# Side-chain swaps in a minibinder against a DUF3567 protein

The surface covered by the binder had two parts: an alanine-rich helix with its adjoining loop, and a strand near the target's N-terminus. The target was a DUF3567 domain-containing protein from unclassified Betaproteobacteria, and its partner was a helical, 81-residue minibinder. All structures and binding outcomes here were computed, not measured.

Target sequence: MNVMYNSENYYVVEFLPGRRGIELVDKTMGRAGFLEGAVELKFRASMADLAAGEPSVESVDEFLGHYDALLTNSVAFH

Starting binder: MSEEKIFEKFLKFLKKFKGKNEDELQIFNLYYFSLSEKYKEKFLSKLREFLEKSKDEENFEKLEEVFDELALEHIRARRRQ

Modelled complex:
């Protein structure tokens, strides 16, 4: 498991054991979503586009905020 | 967007990296984990060269720490195959 990005507001993790997929966590809202398949591929392409431009924590967090509607799982400590 | 563009941007970022800001570290990770395994290997090779030539730079100790962690993870990923 690799932590790809961890700001005050967002957490992005990829999983290693034979699993393609990305977990995106909105720390402010306490919500998470798992991005896989075509959504994962588009997300990775968009992250690469950010890296090719002028990335900052502000611009990356703004981009990640566009995914908030997909983050339907509540983070629970049970 | 081509990985070569990200790689060139990452090398320019590396020259400006000061190692004192958590935001810089997250942007570093964004660049590195946006690369394929091929380009990660190329980057680690370049980082090693940079460290060998830049022992007196203020950011040397932080970059050395990052290199050791990433190089170890890269070796372990290869061994799992």
């Amino acid at each position: 498991m690799n932590v790809m990005y961890n700001s005050e507001n967002y957490y992005v993790v990829e999983f290693l054991p034979g699993r393609r997929g990305i977990e995106l966590v909105d720390k402010t809202m306490g919500r998470a979503g798992f991005l896989e398949g075509a959504v994962e591929l588009k997300f990775r392409a968009s992250m690469a586009d950010l890296a090719a431009g002028e990335p900052s924590v502000e611009s990356v967090d703004e981009f990640l905020g566009h995914y908030d509607a997909l983050l339907t799982n509540s983070v629970a400590f049970h | 967007m081509s990985e070569e563009k990200i790689f060139e941007k990452f090398l320019k970022f590396l020259k400006k990296f000061k190692g004192k800001n958590e935001d810089e570290l997250q942007i570093f990770n964004l660049y590195y984990f946006s690369l394929s395994e091929k380009y990660k290997e190329k980057f680690l090779s370049k980082l090693r060269e940079f460290l060998e030539k830049s022992k007196d730079e203020e950011n040397f100790e932080k970059l050395e720490e990052v290199f050791d962690e990433l190089a170890l993870e890269h070796i372990r990923a290869r061994r799992r195959q």

Each variant was built on the running best, initially the starting binder. Swaps always refer to binder residues.

## Variant 1: S2→K, K9→Q

In binder helix 1, S2 had no steady partner, while K9 lay against target A52 and formed a salt bridge with target E54. Swapped into the running best, the pair boosted predicted binding and was carried forward.

K2 now met target A48 and paired with target D49. Q9 only grazed the surface, and binder M1 left target A52. The new salt bridge may have outweighed the lost one, though neither swap was tested alone.

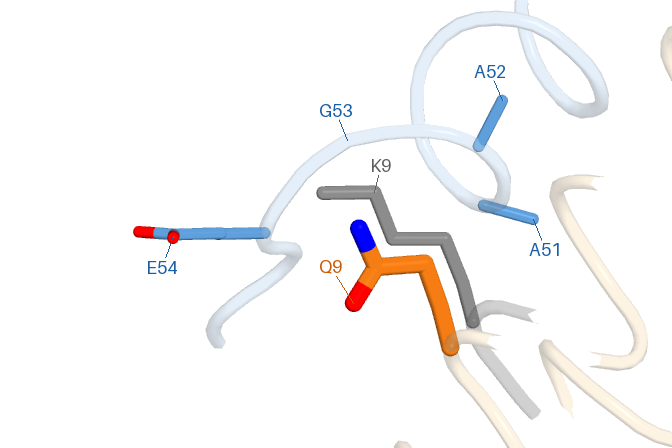
K9→Q near target A51, A52, G53 and E54, with the old side chain gray, the new one orange and target residues blue. Dashes in these pictures mark polar contacts in a single prediction; the text follows the consensus of the predictions, so the two can differ.

## Variant 2: N29→I, L30→K, R80→K

In helix 2, N29 brushed target V3 and M4, and L30 covered target M47 and P55. R80, in helix 4, met target P17. The combination was predicted to be strongly affinity-reducing.

No reliable bound arrangement emerged, plausibly because lysine brought a charge onto the nonpolar patch beneath binder position 30.

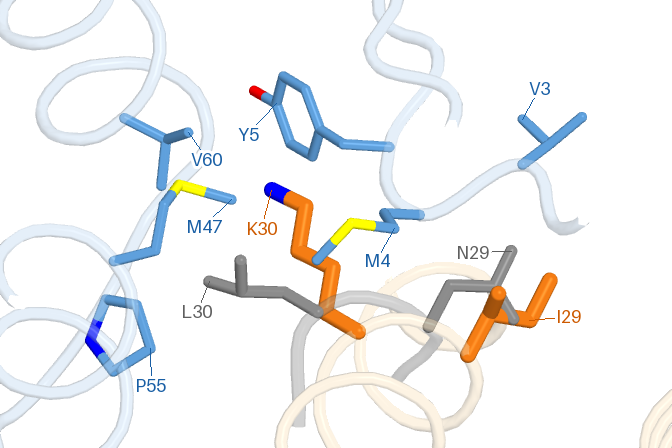
L30→K and N29→I laid onto the earlier pose, with target V3, M4, Y5, M47, P55 and V60.

## Variant 3: I6→W, I27→K, S34→V

I6 rested on target A48, A51 and A52, I27 lay along target P55, S56 and V57, and S34 skimmed target M47 and A51. Modelled binding under these swaps was severely impaired.

The binder could not be placed with confidence. Either tryptophan's bulk or lysine's charge could have spoiled a close hydrophobic fit.

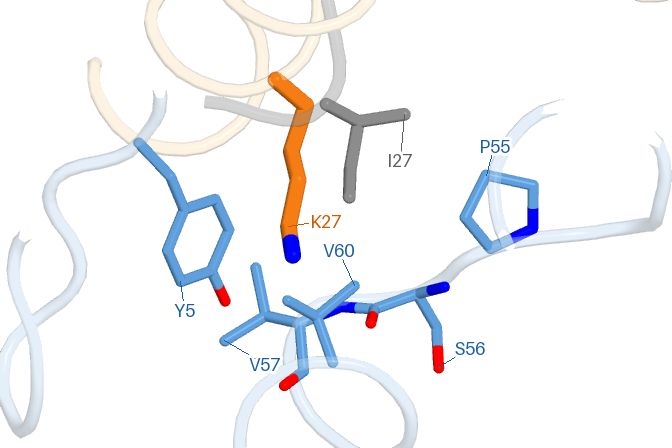
I27→K laid onto the earlier pose, with target Y5, P55, S56, V57 and V60.

## Variant 4: K2→M, K5→H, D23→E

K2 engaged target A48 and D49, K5 touched target A52, and D23 touched target V57. Introduced together, the swaps sharply weakened predicted binding.

The docking was uncertain. Methionine cannot form the salt bridge to target D49, which may account for part of the loss.

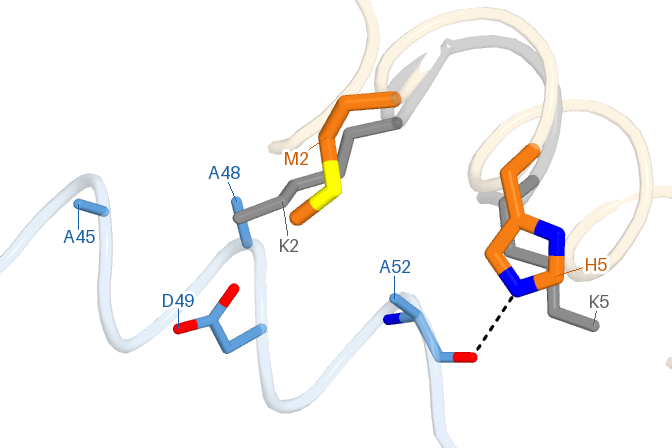
K2→M and K5→H beside target A45, A48, D49 and A52.

## Variant 5: Q9→Y, R80→M

Q9 grazed target A51, A52 and G53, while R80 leaned on target P17. The pair was computed to be roughly affinity-neutral and was not kept.

Y9 settled against target A52, G53 and E54, but binder K5 lost target A52, perhaps an even trade. M80 still met target P17.

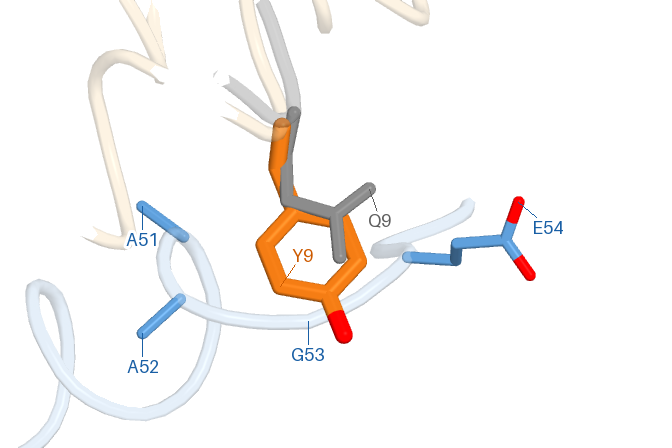
Q9→Y beside target A51, A52, G53 and E54.

## Variant 6: K5→I, R80→F

K5 contacted target A52, and R80 contacted target P17. Predicted binding was essentially preserved, and the running best stayed unchanged.

Both replacements kept the same partners, suggesting that these contacts relied on side-chain carbon more than on positive charge.

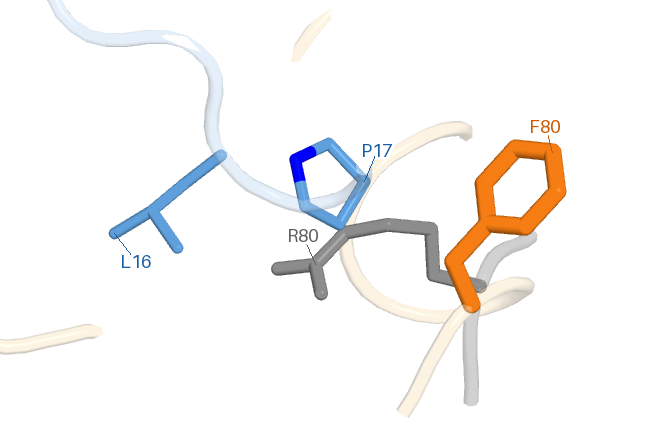
R80→F beside target L16 and P17.

## Variant 7: K5→N, Q26→E

K5 touched target A52. Q26 lay against target Y5 and N6 and hydrogen-bonded to the latter's backbone. Placed in the running best, these swaps greatly impaired modelled binding.

No dependable complex resulted. Glutamate has glutamine's shape but lacks its hydrogen-bond donor, so the backbone bond may have been lost.

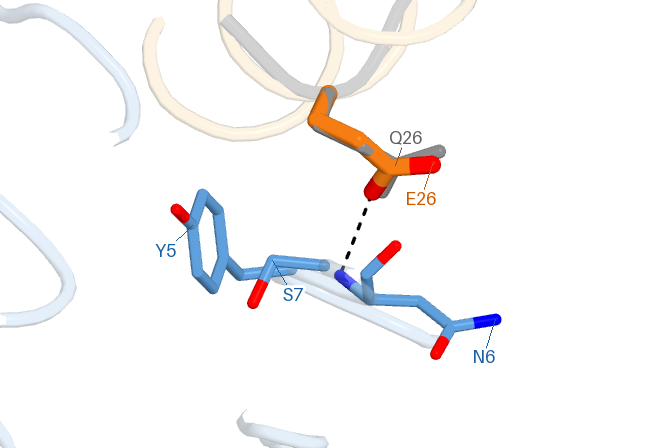
Q26→E beside target Y5, N6 and S7.

## Variant 8: Q26→K, F33→R, S34→G

Q26 held target Y5 and N6, F33 covered target N2, V3 and M4, and S34 brushed target M47 and A51. This was a strongly affinity-reducing change in the prediction.

The binding geometry was unresolved. Two new charges facing the target strand and a helix-loosening glycine were all possible causes.

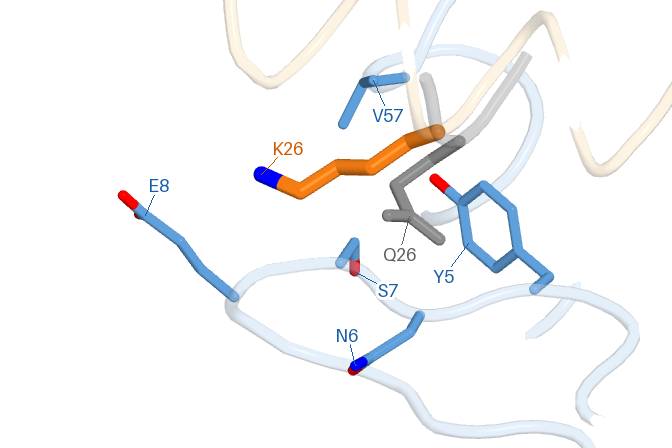
Q26→K beside target Y5, N6, S7, E8 and V57.

## Variant 9: F33→Y, S34→G

F33 sat over target N2, V3 and M4, while S34 made only glancing contacts. Expected binding under this pair was heavily impaired.

The model found no convincing placement. Tyrosine's added hydroxyl may have fitted poorly, or glycine may have destabilized binder helix 2.

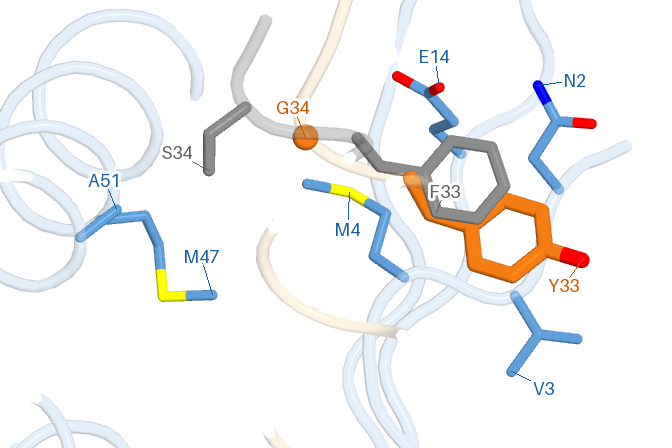
F33→Y and S34→G beside target N2, V3, M4, E14, M47 and A51.

## Variant 10: K5→F, D23→V, Y31→W

K5 met target A52, D23 met target V57, and Y31 rested on target A51 and P55. Swapped in together, they cut predicted binding steeply.

Without a trustworthy pose, the cause stayed open, although tryptophan may have been too large for the target's helix-loop junction.

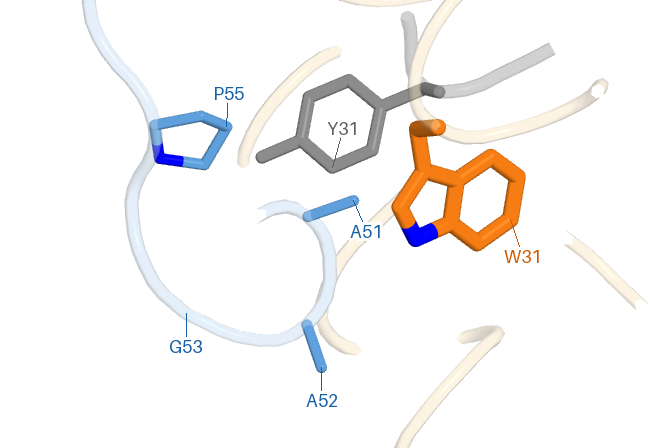
Y31→W beside target A51, A52, G53 and P55.

## Variant 11: K2→N, I27→A, F33→E

K2 paired with target D49, I27 followed target P55 through V57, and F33 covered target N2 through M4. The variant was modelled as sharply affinity-reducing.

No clear docking emerged, perhaps because the swaps weakened the hold on the target's helix, loop and strand at once.

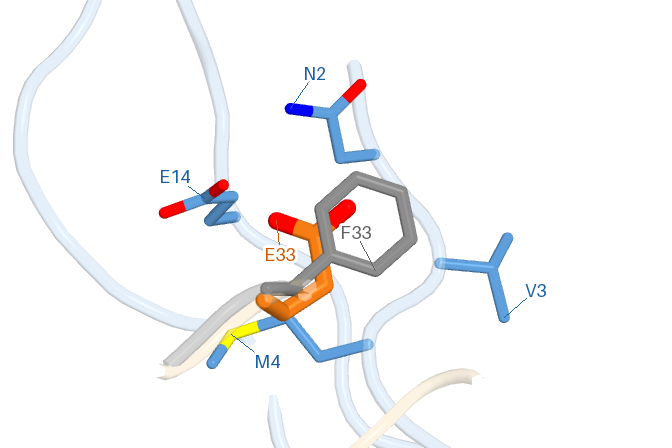
F33→E laid onto the earlier pose, with target N2, V3, M4 and E14.

## Variant 12: E24→D, Y31→F, F33→H

E24 had no steady target contact, Y31 touched target A51 and P55, and F33 spanned target N2 through M4. Predicted binding was greatly improved, and all three swaps entered the running best.

D24 remained off the interface, F31 kept both partners, and H33 retained only target M4. Binder Q9 now rested on target A52 and E54, and binder L30 gained target A51. Dropping a hydroxyl and shrinking a ring may have let the binder seat more closely, but no single swap could be credited.

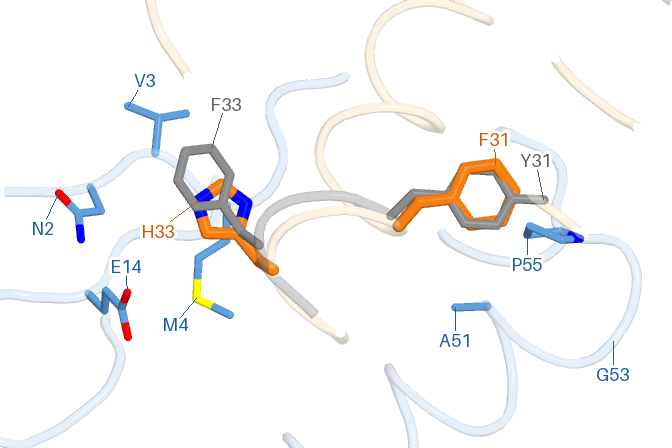
F33→H and Y31→F beside target N2, V3, M4, E14, A51, G53 and P55.

## Variant 13: F7→L, I27→L

F7, in helix 1, had no lasting target contact, while I27 lined target P55 through V57. In the new running best, these swaps badly impaired computed binding.

L27 lost target V57, although binder H33 gained target N2. Leucine's different branching may have suited the loop less well, or L7 may have disturbed the binder's own packing.

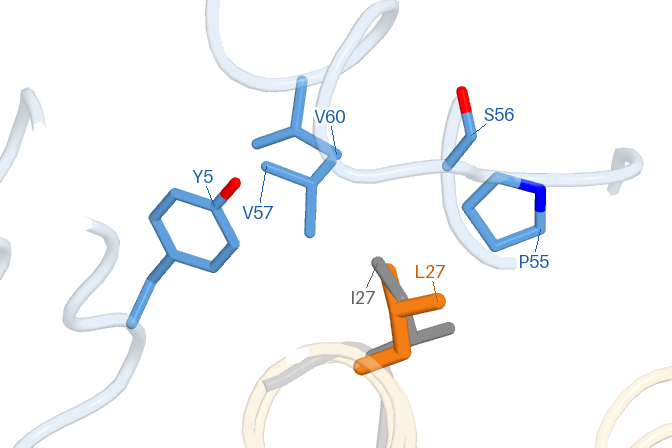
I27→L beside target Y5, P55, S56, V57 and V60.

## Variant 14: I27→L, S54→V, R80→A

I27 lay along the target loop, binder S54 sat off the interface in helix 3, and R80 touched target L16 and P17. The set was predicted to reduce affinity greatly.

This time L27 kept all three loop partners, and binder H33 again gained target N2. A80 lost its contacts, while binder Q9, L30 and S34 lost target E54, A51 and A48, respectively. These scattered losses suggested a shift in seating.

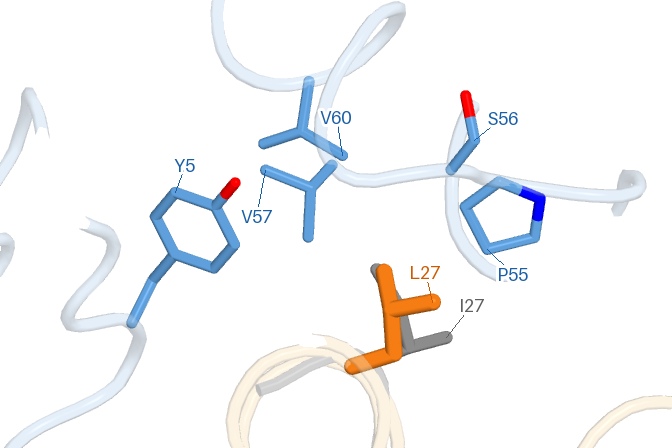
I27→L with target Y5, P55, S56, V57 and V60.

## Variant 15: L30→K, F31→K, E73→R

Between them, L30 and F31 covered target M47, A51 and P55. E73, in helix 4, hydrogen-bonded to target N2 near the like-charged target E14. Modelled binding was drastically impaired.

No credible complex formed. Burying two lysines probably cost more than any relief of repulsion near target E14 could repay.

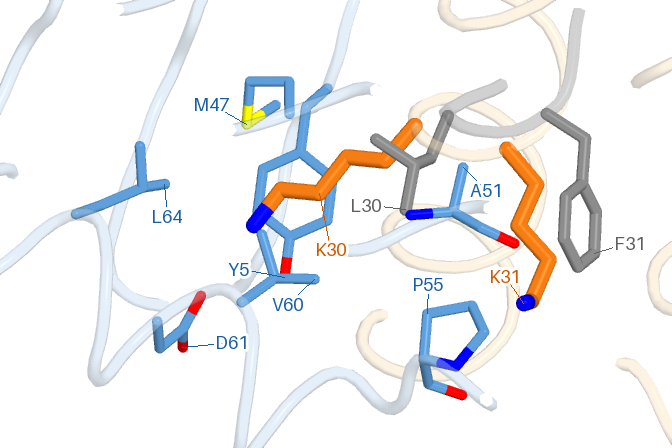
L30→K and F31→K laid onto the earlier pose, with target Y5, M47, A51, P55, V60, D61 and L64.

## Variant 16: I6→M, L30→Y, F31→M

I6 touched target A48, A51 and A52, while L30 and F31 shared the patch around target A51 and P55. Added to the running best, the swaps lowered predicted binding substantially.

M6 kept its partners. Y30 additionally reached target Y5, L50 and V60, and both it and binder N29 hydrogen-bonded to the target backbone. However, M31 lost target A51, binder K2 and S34 lost target A48, and binder Q9 lost target E54. The larger tyrosine may have gained its contacts by displacing its neighbours.

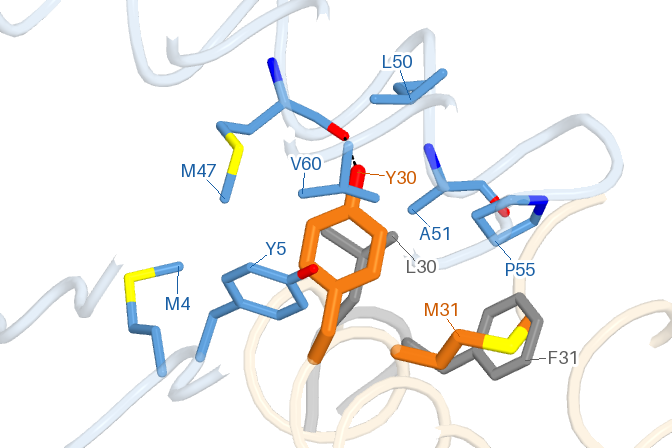
L30→Y and F31→M beside target M4, Y5, M47, L50, A51, P55 and V60.

## Variant 17: L14→A, I27→L

Binder L14, in helix 1, had no steady target partner, and I27 touched target P55 through V57. The pair was computed to be strongly affinity-reducing.

The binder's placement was uncertain. Alanine may have weakened its fold, but a third loss involving I27→L also cast suspicion on that swap, which was never tested alone.

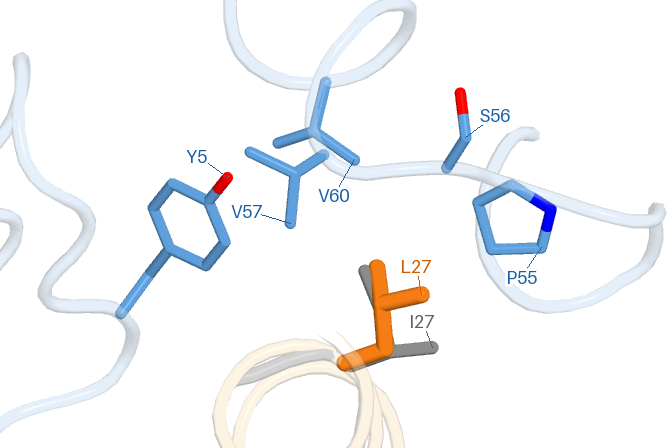
I27→L near target Y5, P55, S56, V57 and V60.

## Variant 18: N29→S, H33→R

N29 grazed target M4, and H33 rested against it. Predicted binding under these swaps was far weaker.

S29 still grazed target M4. R33 contacted target V3 and M4, hydrogen-bonded to the former's backbone, and formed a salt bridge with target E14. These added contacts did not explain the decline.

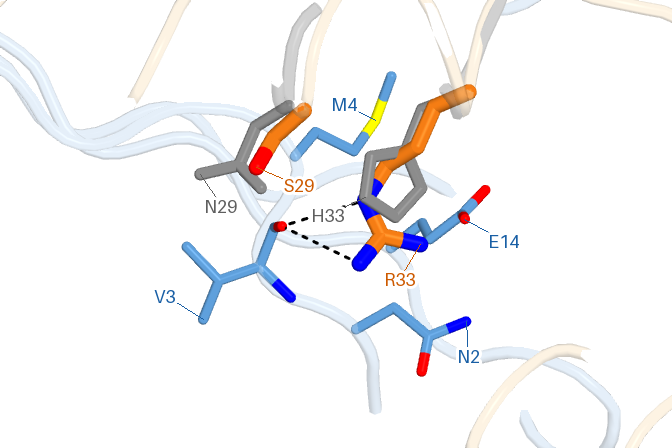
H33→R and N29→S beside target N2, V3, M4 and E14.

## Variant 19: Y39→F, S54→V

Neither Y39 nor S54, both in binder helix 3, steadily touched the target. Swapped into the running best, the pair severely impaired modelled binding.

Both stayed off the interface, yet binder Q9, L30 and S34 lost the same contacts as in variant 14. The shared S54→V may have altered the binder's seating from a distance.

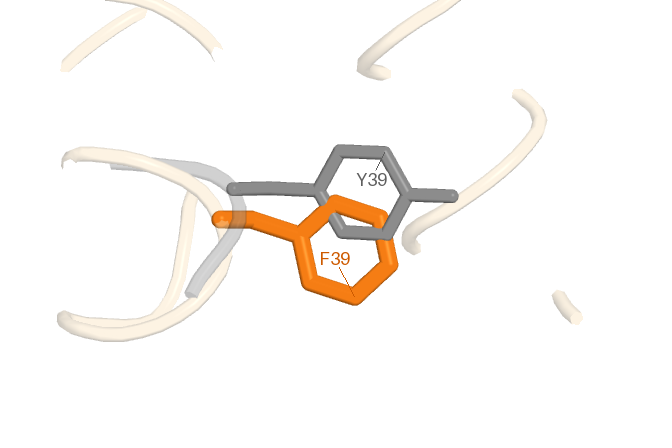
Y39→F, with no target residue close enough to be drawn.

## The resulting design

Variant 12 was the overall best, carrying S2→K, K9→Q, E24→D, Y31→F and F33→H. Its interface was confidently modelled, and its predicted binding far exceeded that of the start.

Final binder: MKEEKIFEQFLKFLKKFKGKNEDDLQIFNLFYHSLSEKYKEKFLSKLREFLEKSKDEENFEKLEEVFDELALEHIRARRRQ

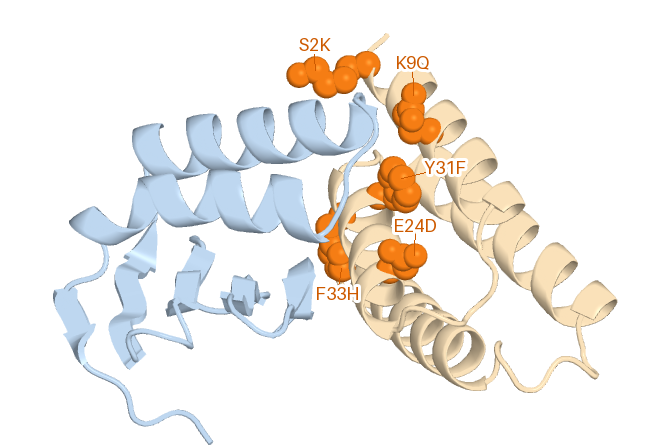
The final complex, with the target pale blue, the binder pale orange and side chains that differ from the start as orange spheres.

## What this target wants from a binder

The predictions favored a closely fitted hydrophobic centre: binder I6 on the target's helical alanines, I27 along its loop, and L30 and F31 over target M47, A51 and P55. Around this, they favored a lysine at binder position 2 for target D49, a neutral amide at position 26 for the backbone of target N6, and a compact histidine at position 33 against target M4. Binder positions 5, 9 and 80 tolerated some hydrophobic or aromatic replacements.

The predictions disfavored variants with charges at binder positions 26, 27, 30, 31 or 33, larger rings in the centre, leucine at 27, glycine at 34 or valine at 54. Because swaps always came in groups, these preferences remained inferences. Extra contacts did not guarantee better predicted binding, and swaps away from the interface were not necessarily harmless.